Researcher: The target is a bacterial type II toxin-antitoxin system toxin of the death-on-curing family.

Target sequence: MKEPRWVPDQAVIAIHDELIAEHEGDSGLRDPGLLAASLARPKNVFTYTDNATLCDLAAAYAFGLAKNHAFVDGNKRIALAVIDVFLPSTARRLTPNSWNRC

Starting minibinder: MEKISEETIEEIIKELKKAPDDPEAKYAKAVELMKKLKLPDPKKPLLAALLFLYDETDDEEEKKEILETALKIANR

The predicted pose of the binder on its target:
Amino acid sequence: MKEPRWVPDQAVIAIHDELIAEHEGDSGLRDPGLLAASLARPKNVFTYTDNATLCDLAAAYAFGLAKNHAFVDGNKRIALAVIDVFLPSTARRLTPNSWNRC
Amino acid sequence: MEKISEETIEEIIKELKKAPDDPEAKYAKAVELMKKLKLPDPKKPLLAALLFLYDETDDEEEKKEILETALKIANR
Repeated sequence: MKEPRWVPDQAVIAIHDELIAEHEGDSGLRDPGLLAASLARPKNVFTYTDNATLCDLAAAYAFGLAKNHAFVDGNKRIALAVIDVFLPSTARRLTPNSWNRC
Repeated sequence: MEKISEETIEEIIKELKKAPDDPEAKYAKAVELMKKLKLPDPKKPLLAALLFLYDETDDEEEKKEILETALKIANR
């Protein structure tokens, strides 16, 4: 497959700030290294897995962000938001149909 | 194409809770459980990740959001 548009690290942080503002909680980034590792996981899947699909890469985003707990709060919410941004059907807007591209 | 029910997802979560508390083991178990479903194969890795998230959260609002996302993906 063609290399997809990755979600930039700074975009993930900005989205997380918005989610915390919307849902209450601590906006802190506990471990920048774990965030970097989380965001590297789908790039490694793309590089080392033959025939990886966009859903494989989204799964890697979601799993890495959820298990590493790089943020103080909102780790599951950021995982959901990032896969919605990553899947091509959502460009700059979140929609209920973003994962239909799988 | 078969639709996946909320009941089916809850049954899978019960089996997932029996796995060791290691995140990689839980995710691997979720992937294994997805193989038993009659879904298009490309959806299974993402659904496994969503069920892992569901199992890891204690917040009922977050659980609801995760479940809604999983059902949309499973049934689309």

Modeller: All structures here are computed rather than measured, as is every verdict on whether a swap strengthens, weakens or preserves binding.

Researcher: Does the binder mutant with L46A, E56N, E61Y and E65A reduce binding to the target?

Modeller: Yes, predicted binding drops. In helix 3 it shortens a leucine and neutralizes a glutamate, and in helix 4 it removes more negative charge. Neither the start nor the mutant docks convincingly, so contacts can't explain the drop. The start remains the working design.

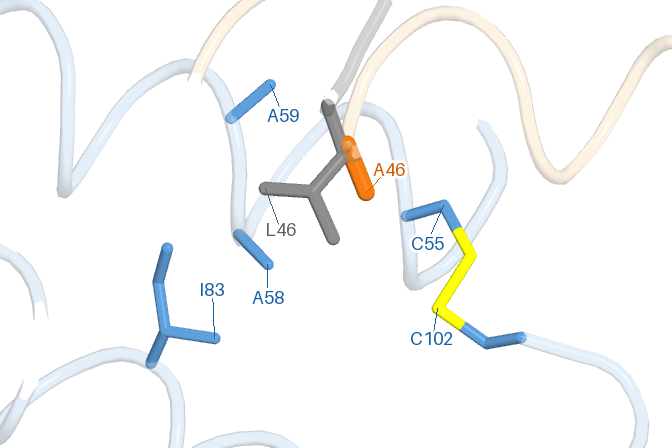
The binder's L46A near target C55, A58 and A59, with the old side chain gray, the new one orange and target residues blue. Here and below, any dashes link polar atoms that lie close in one sampled model; the description keeps to bonds found in a majority of the models.

Researcher: Quick question: do L46A, E62Y, E65D and K72R make the binder bind better?

Modeller: No, it is predicted to bind worse. Helix 3 again loses leucine bulk, while helix 4 gains an aromatic ring, a shorter acid and an arginine. The pose stays uncertain. Both mutants share L46A, but neither tests it alone, so it can't take the blame.

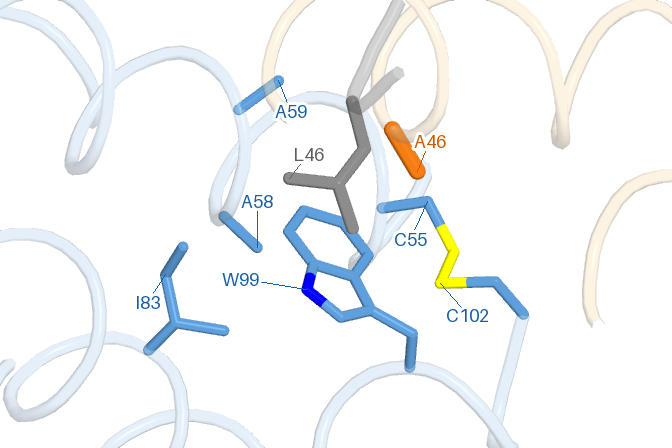
The binder's L46A with target C55, A58, A59 and I83.

Researcher: Rate Y27A: helps, hurts, or neutral?

Modeller: It hurts, by prediction. Alanine strips a broad aromatic ring from helix 2. That ring may support the binder's fold or offer a packing surface, but there is no dependable pose to tell us which.

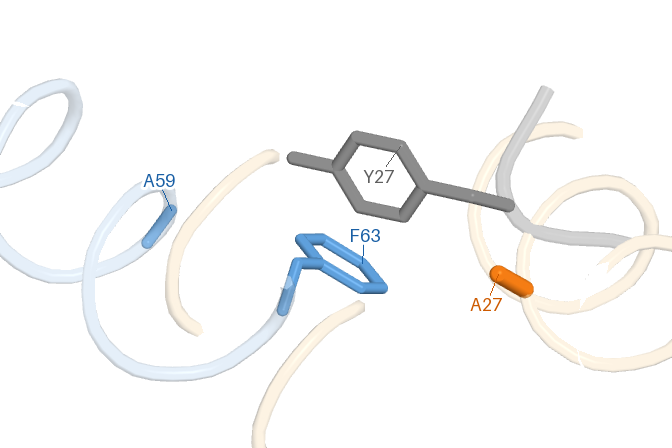
The binder's Y27A beside target A59 and F63.

Researcher: Do E24Q, P45H, T57W and E65D confer improved recognition of the target?

Modeller: No, modelled recognition worsens. Helix 2 loses a charge, helix 3 a rigid proline, the following loop gains a bulky tryptophan, and an acid in helix 4 shortens. The binder's placement is unresolved before and after, leaving the cause open.

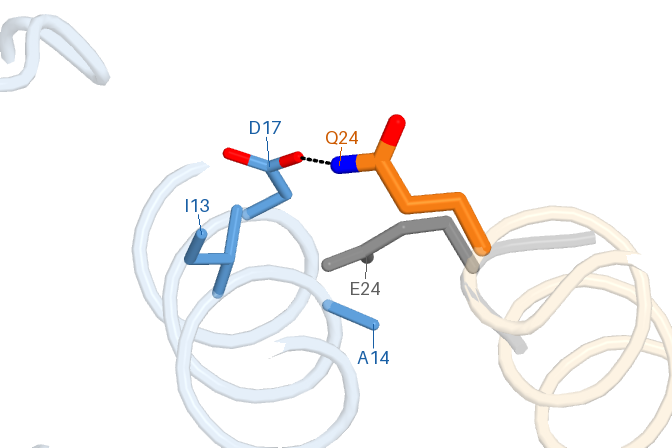
The binder's E24Q near target I13, A14 and D17, with the old binder overlaid on the new pose.

Researcher: Does K72R alone reduce binding?

Modeller: No, predicted binding holds. The swap keeps a positive charge in helix 4. The lysine has no reliable placement, and the arginine only grazes target D84, apparently too lightly to matter. The working design is unchanged.

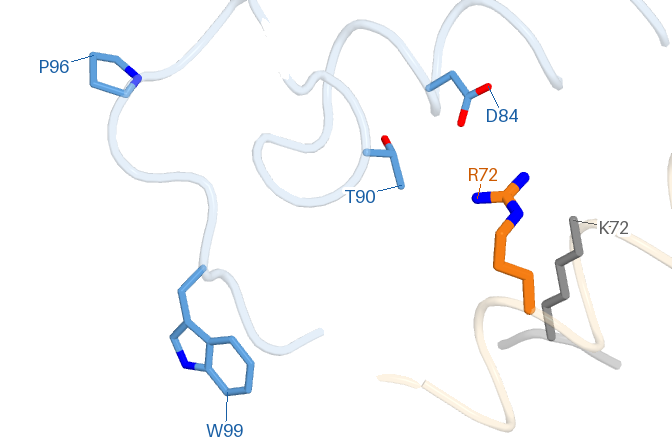
The binder's K72R with target D84, T90, P96 and W99.

Researcher: Does I66T make it bind better?

Modeller: No, computed binding stays about the same. Threonine keeps isoleucine's branched shape in helix 4 but is smaller and more polar. Neither version settles into a credible pose, so this says little about what the position needs. The swap isn't kept.

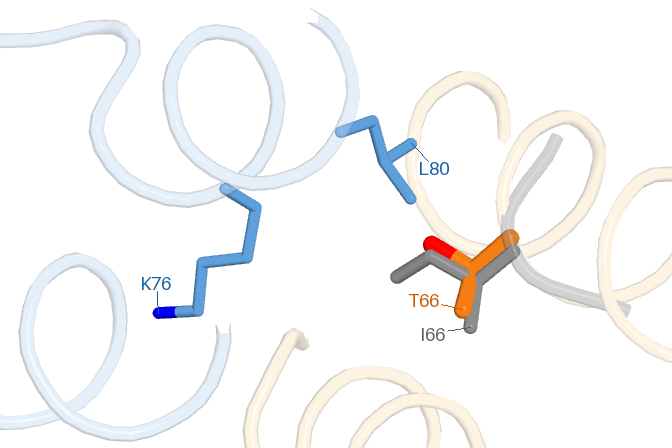
The binder's I66T near target K76 and L80.

Researcher: How would you rate E24I, L50I, F52M and E61Y together?

Modeller: They are predicted to hurt. Acids in helices 2 and 4 give way to more hydrophobic residues, and helix 3 has a leucine reshaped and an aromatic ring replaced by a flexible chain. No trustworthy contacts emerge to account for the loss.

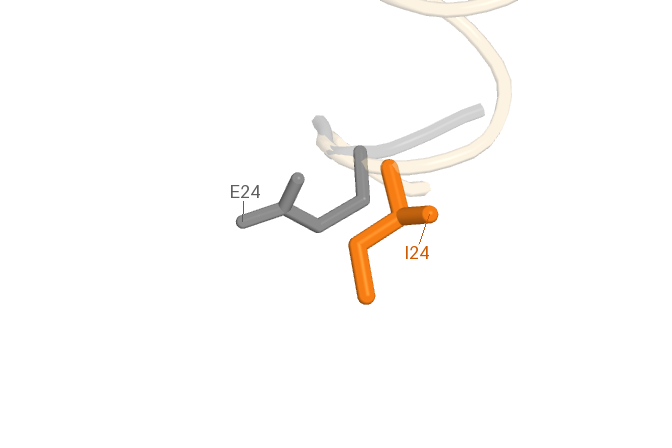
The binder's E24I, with the old binder overlaid on the new pose and no target residue close enough to draw.

Researcher: Does E24Q by itself improve recognition?

Modeller: No, predicted recognition worsens. Glutamine is nearly the size of glutamate but uncharged. That suggests the charge at this helix 2 position is useful, although the docking is too uncertain to identify a partner.

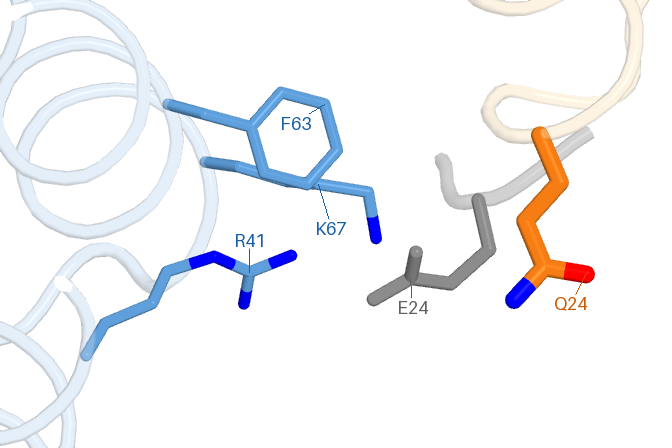
The binder's E24Q with target R41, F63 and K67.

Researcher: Does E62W reduce binding?

Modeller: Yes, in the prediction it does. A flexible acid in helix 4 becomes a large, rigid ring system. Either the lost charge or the added bulk could be responsible, and without a settled pose I can't separate them.

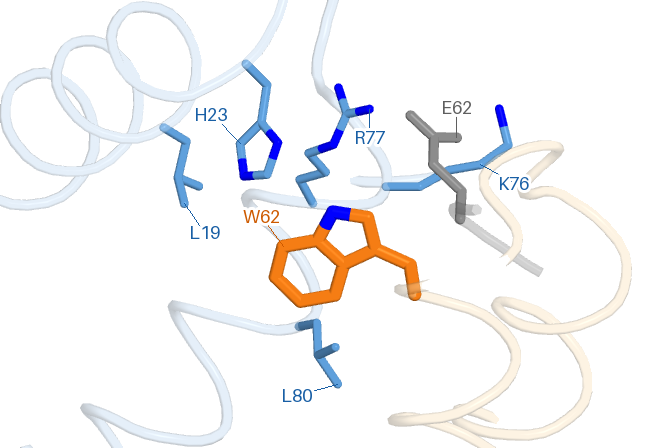
The binder's E62W among target H23, K76, R77 and L80.

Researcher: What about E24N, Y27W, F52Q and L53Y: does that mutant bind better?

Modeller: No, it is expected to bind worse. Helix 2 loses an acid and gains a larger ring, while neighboring hydrophobic residues in helix 3 become a polar amide and a tyrosine. There are still no reliable contacts to explain the result.

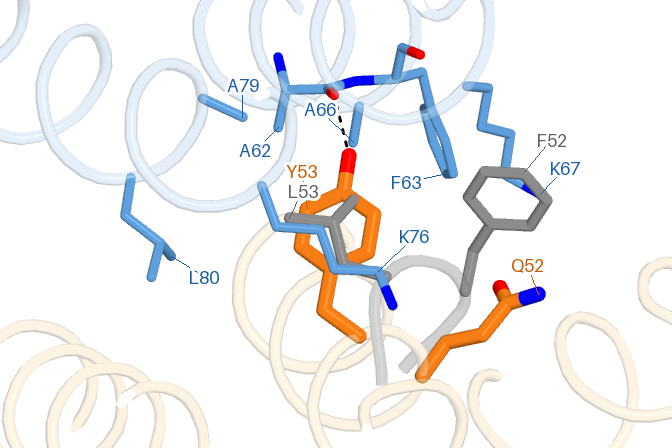
The binder's L53Y and F52Q with target A62, F63, A66, K67 and K76.

Researcher: Rate E56A: helps, hurts, or neutral?

Modeller: It hurts predicted binding. Alanine generally suits a helix, but it removes both charge and reach from the end of helix 3. Both poses are doubtful, so I can't point to a lost interaction.

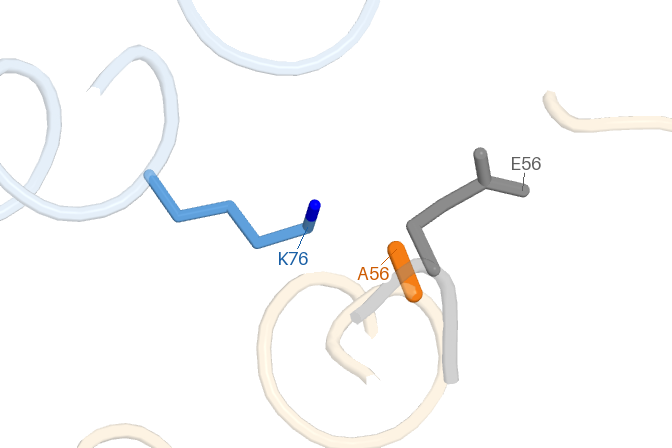
The binder's E56A beside target K76.

Researcher: Does E24D confer improved recognition?

Modeller: No, computed recognition worsens, again with no clear pose. Aspartate keeps the charge but is shorter and less comfortable in a helix. Taken with E24Q, this suggests that binder position 24 needs glutamate's length as well as its charge. The start is still the working design.

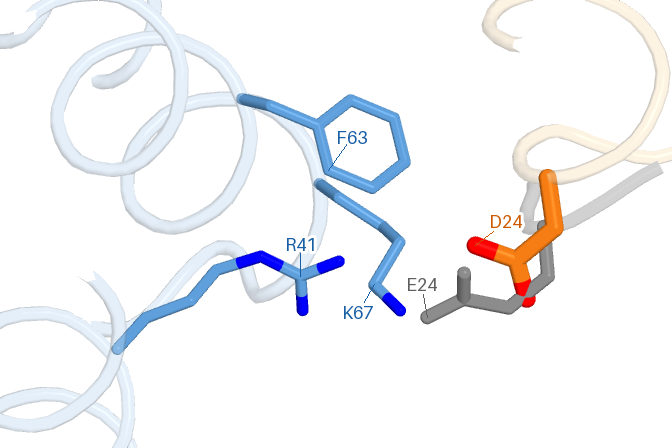
The binder's E24D with target R41, F63 and K67.

Researcher: Does T57S reduce binding?

Modeller: No, it increases predicted binding greatly. The swap removes just a methyl group from the loop between helices 3 and 4. With threonine the binder has no convincing placement; with serine it docks, and S57 rests against target K76. Perhaps the unbranched side chain relieves crowding or lets the loop adjust, though that contact alone hardly explains so large a gain. This mutant becomes the working design.

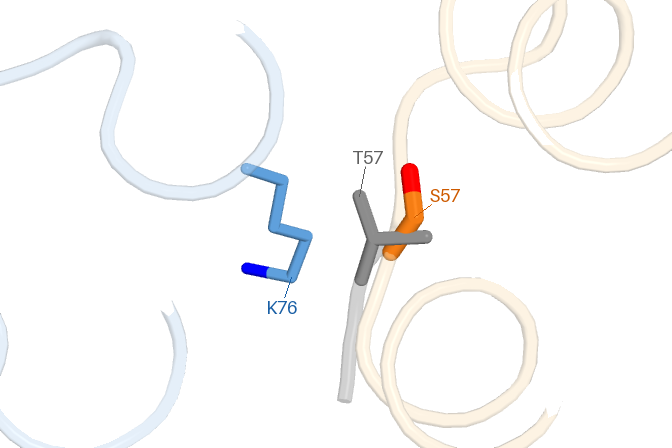
The binder's T57S next to target K76.

Researcher: On that background, does K72R make it bind better?

Modeller: No, predicted binding stays about the same. Neither lysine nor arginine keeps a lasting contact with the target from this spot in helix 4, which probably explains why they are interchangeable. The working design keeps K72.

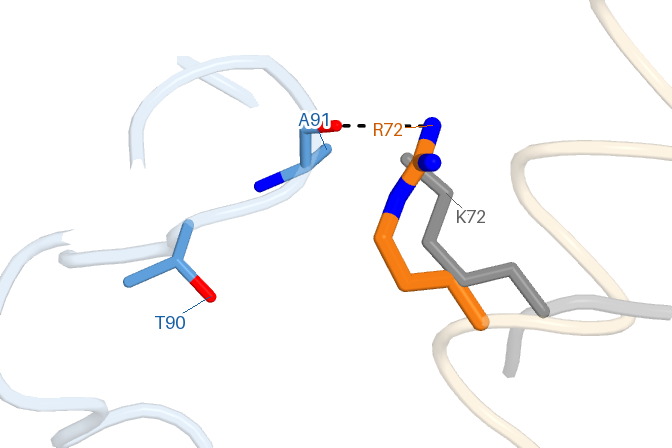
The binder's K72R near target T90 and A91.

Researcher: Rate P23F, A49M, L53A and E56D as a set.

Modeller: They hurt badly, and the predicted pose falls apart. In the working design, P23 in helix 2 lies against target F63 and K67. Along helix 3, A49 meets target A59, L53 nestles among target A62, A66, K76 and L80, and E56 leans on target K76. Enlarging the proline and alanine could crowd a close fit, while trimming the leucine could leave a hollow and the shorter acid may fall short. No swap is isolated, and none is kept.

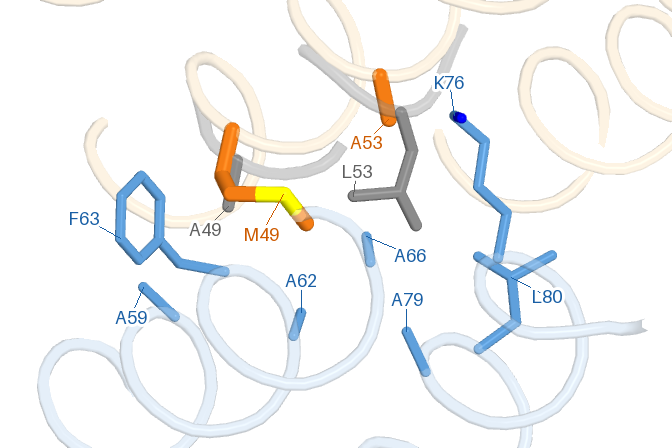
The binder's L53A and A49M with target A59, A62, A66, K76 and L80.

Researcher: Do F52M, S57T, E61Y and R76Q improve recognition?

Modeller: No, modelled recognition is far worse, and the binder again loses its defined placement. Before the swaps, F52 in helix 3 packs against target F63 and K67, and loop residue S57 against target K76. E61 in helix 4 only brushes target H23 and R77, as the binder's terminal R76 does target S89. Undoing T57S is a natural suspect, but losing the ring at 52, or the other swaps, may contribute. The working design stays as it is.

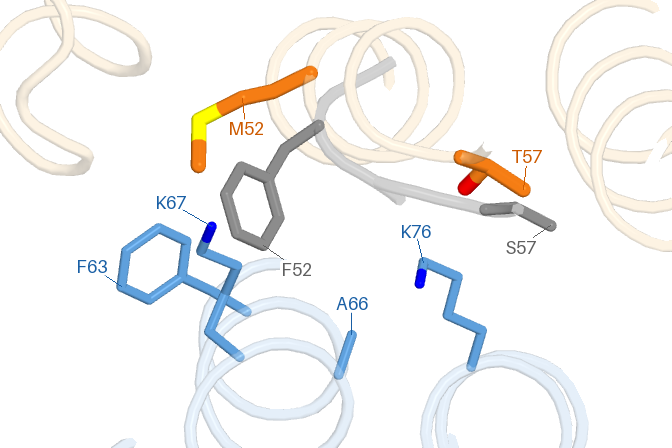
The binder's F52M and S57T with target F63, A66, K67 and K76.

Researcher: Does F52Y reduce binding?

Modeller: No, predicted binding increases. Tyrosine keeps the ring against target F63 and K67 and adds a hydroxyl. That may suit a patch where an aromatic residue borders a charged one, but no new hydrogen bond appears. Binder L53 also loses touch with target L80, and binder E56 with target K76, so the contacts don't explain the gain. F52Y joins T57S in the working design.

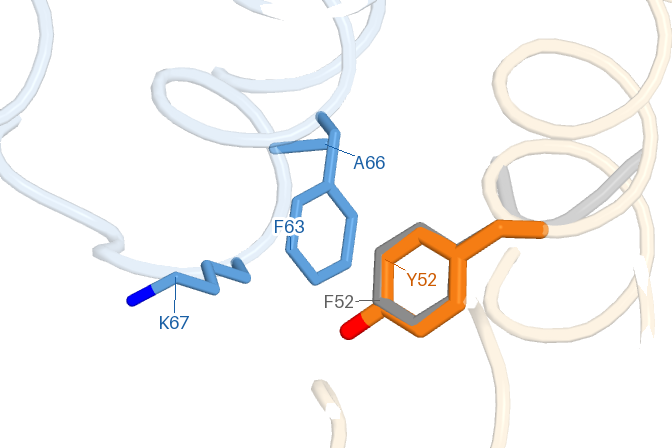
The binder's F52Y beside target F63, A66 and K67.

Researcher: Do P42E, P45N, L53I and E65M make it bind better?

Modeller: Yes, predicted binding goes up. At the start of helix 3, P42 skims target C55, and its glutamate replacement only skims target T53, C55 and D56. Binder P45 lightly touches target D56 and A59, whereas asparagine, which can donate a hydrogen bond, forms one with that aspartate. I53 keeps the leucine's packing against target A66 and K76 and adds target A62. In helix 4, E65 gives up a salt bridge to target R77, and methionine packs against the hydrophobic target L80 instead. The new hydrogen bond and packing plausibly outweigh the lost bridge, but the credit belongs to the set, and the whole set is kept.

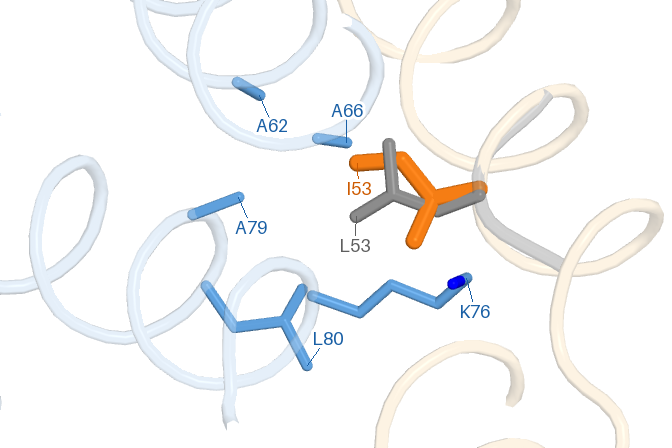
The binder's L53I among target A62, A66, K76, A79 and L80.

Researcher: Which design is best overall?

Modeller: That last mutant, which carries P42E, P45N, F52Y, L53I, T57S and E65M. It is predicted to bind far better than the start, with a well-defined interface.

Final sequence: MEKISEETIEEIIKELKKAPDDPEAKYAKAVELMKKLKLPDEKKNLLAALLYIYDESDDEEEKKMILETALKIANR

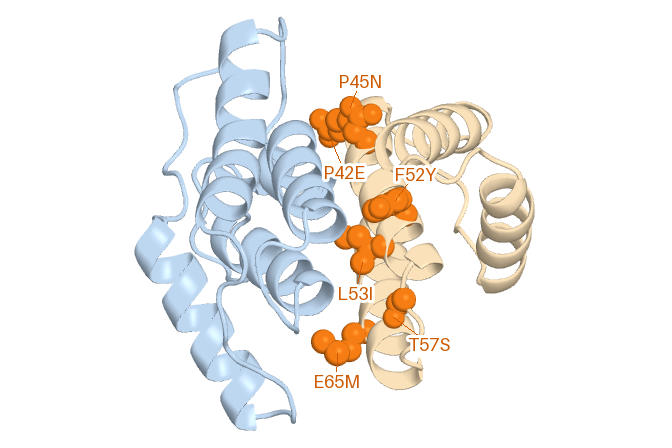
The whole final complex, with the target pale blue, the binder pale orange and side chains that differ from the start as orange spheres.

Researcher: So what does this target want from a binder?

Modeller: The predictions favor a close hydrophobic fit along the target helix bearing A58, A59, A62, F63 and A66. Binder L46 covers target A58 and A59, the small binder A49 meets target A59, and binder I53 fills the space by target A62, A66 and K76. Target F63 is surrounded by binder P23, E24, Y27 and Y52, with tyrosine preferred over phenylalanine at 52. Binder M65 and I66 supply nonpolar packing against target L80.

Around that, they favor acids facing the target's positive charges. Binder E24 forms salt bridges with target R41 and K67, and binder D59 and E62 with target R77. A hydrogen-bond donor at binder 45 suits target D56. The clearest single preference is serine over threonine at binder 57, beside target K76, while lysine and arginine serve equally at binder 72.

The predictions argue against shortening or neutralizing binder E24, cutting Y27 or E56 back to alanine, and putting tryptophan at 62, although those results come from designs with uncertain poses. They also caution against enlarging binder P23 and A49 while shrinking residues 53 and 56, a warning that applies to the combination.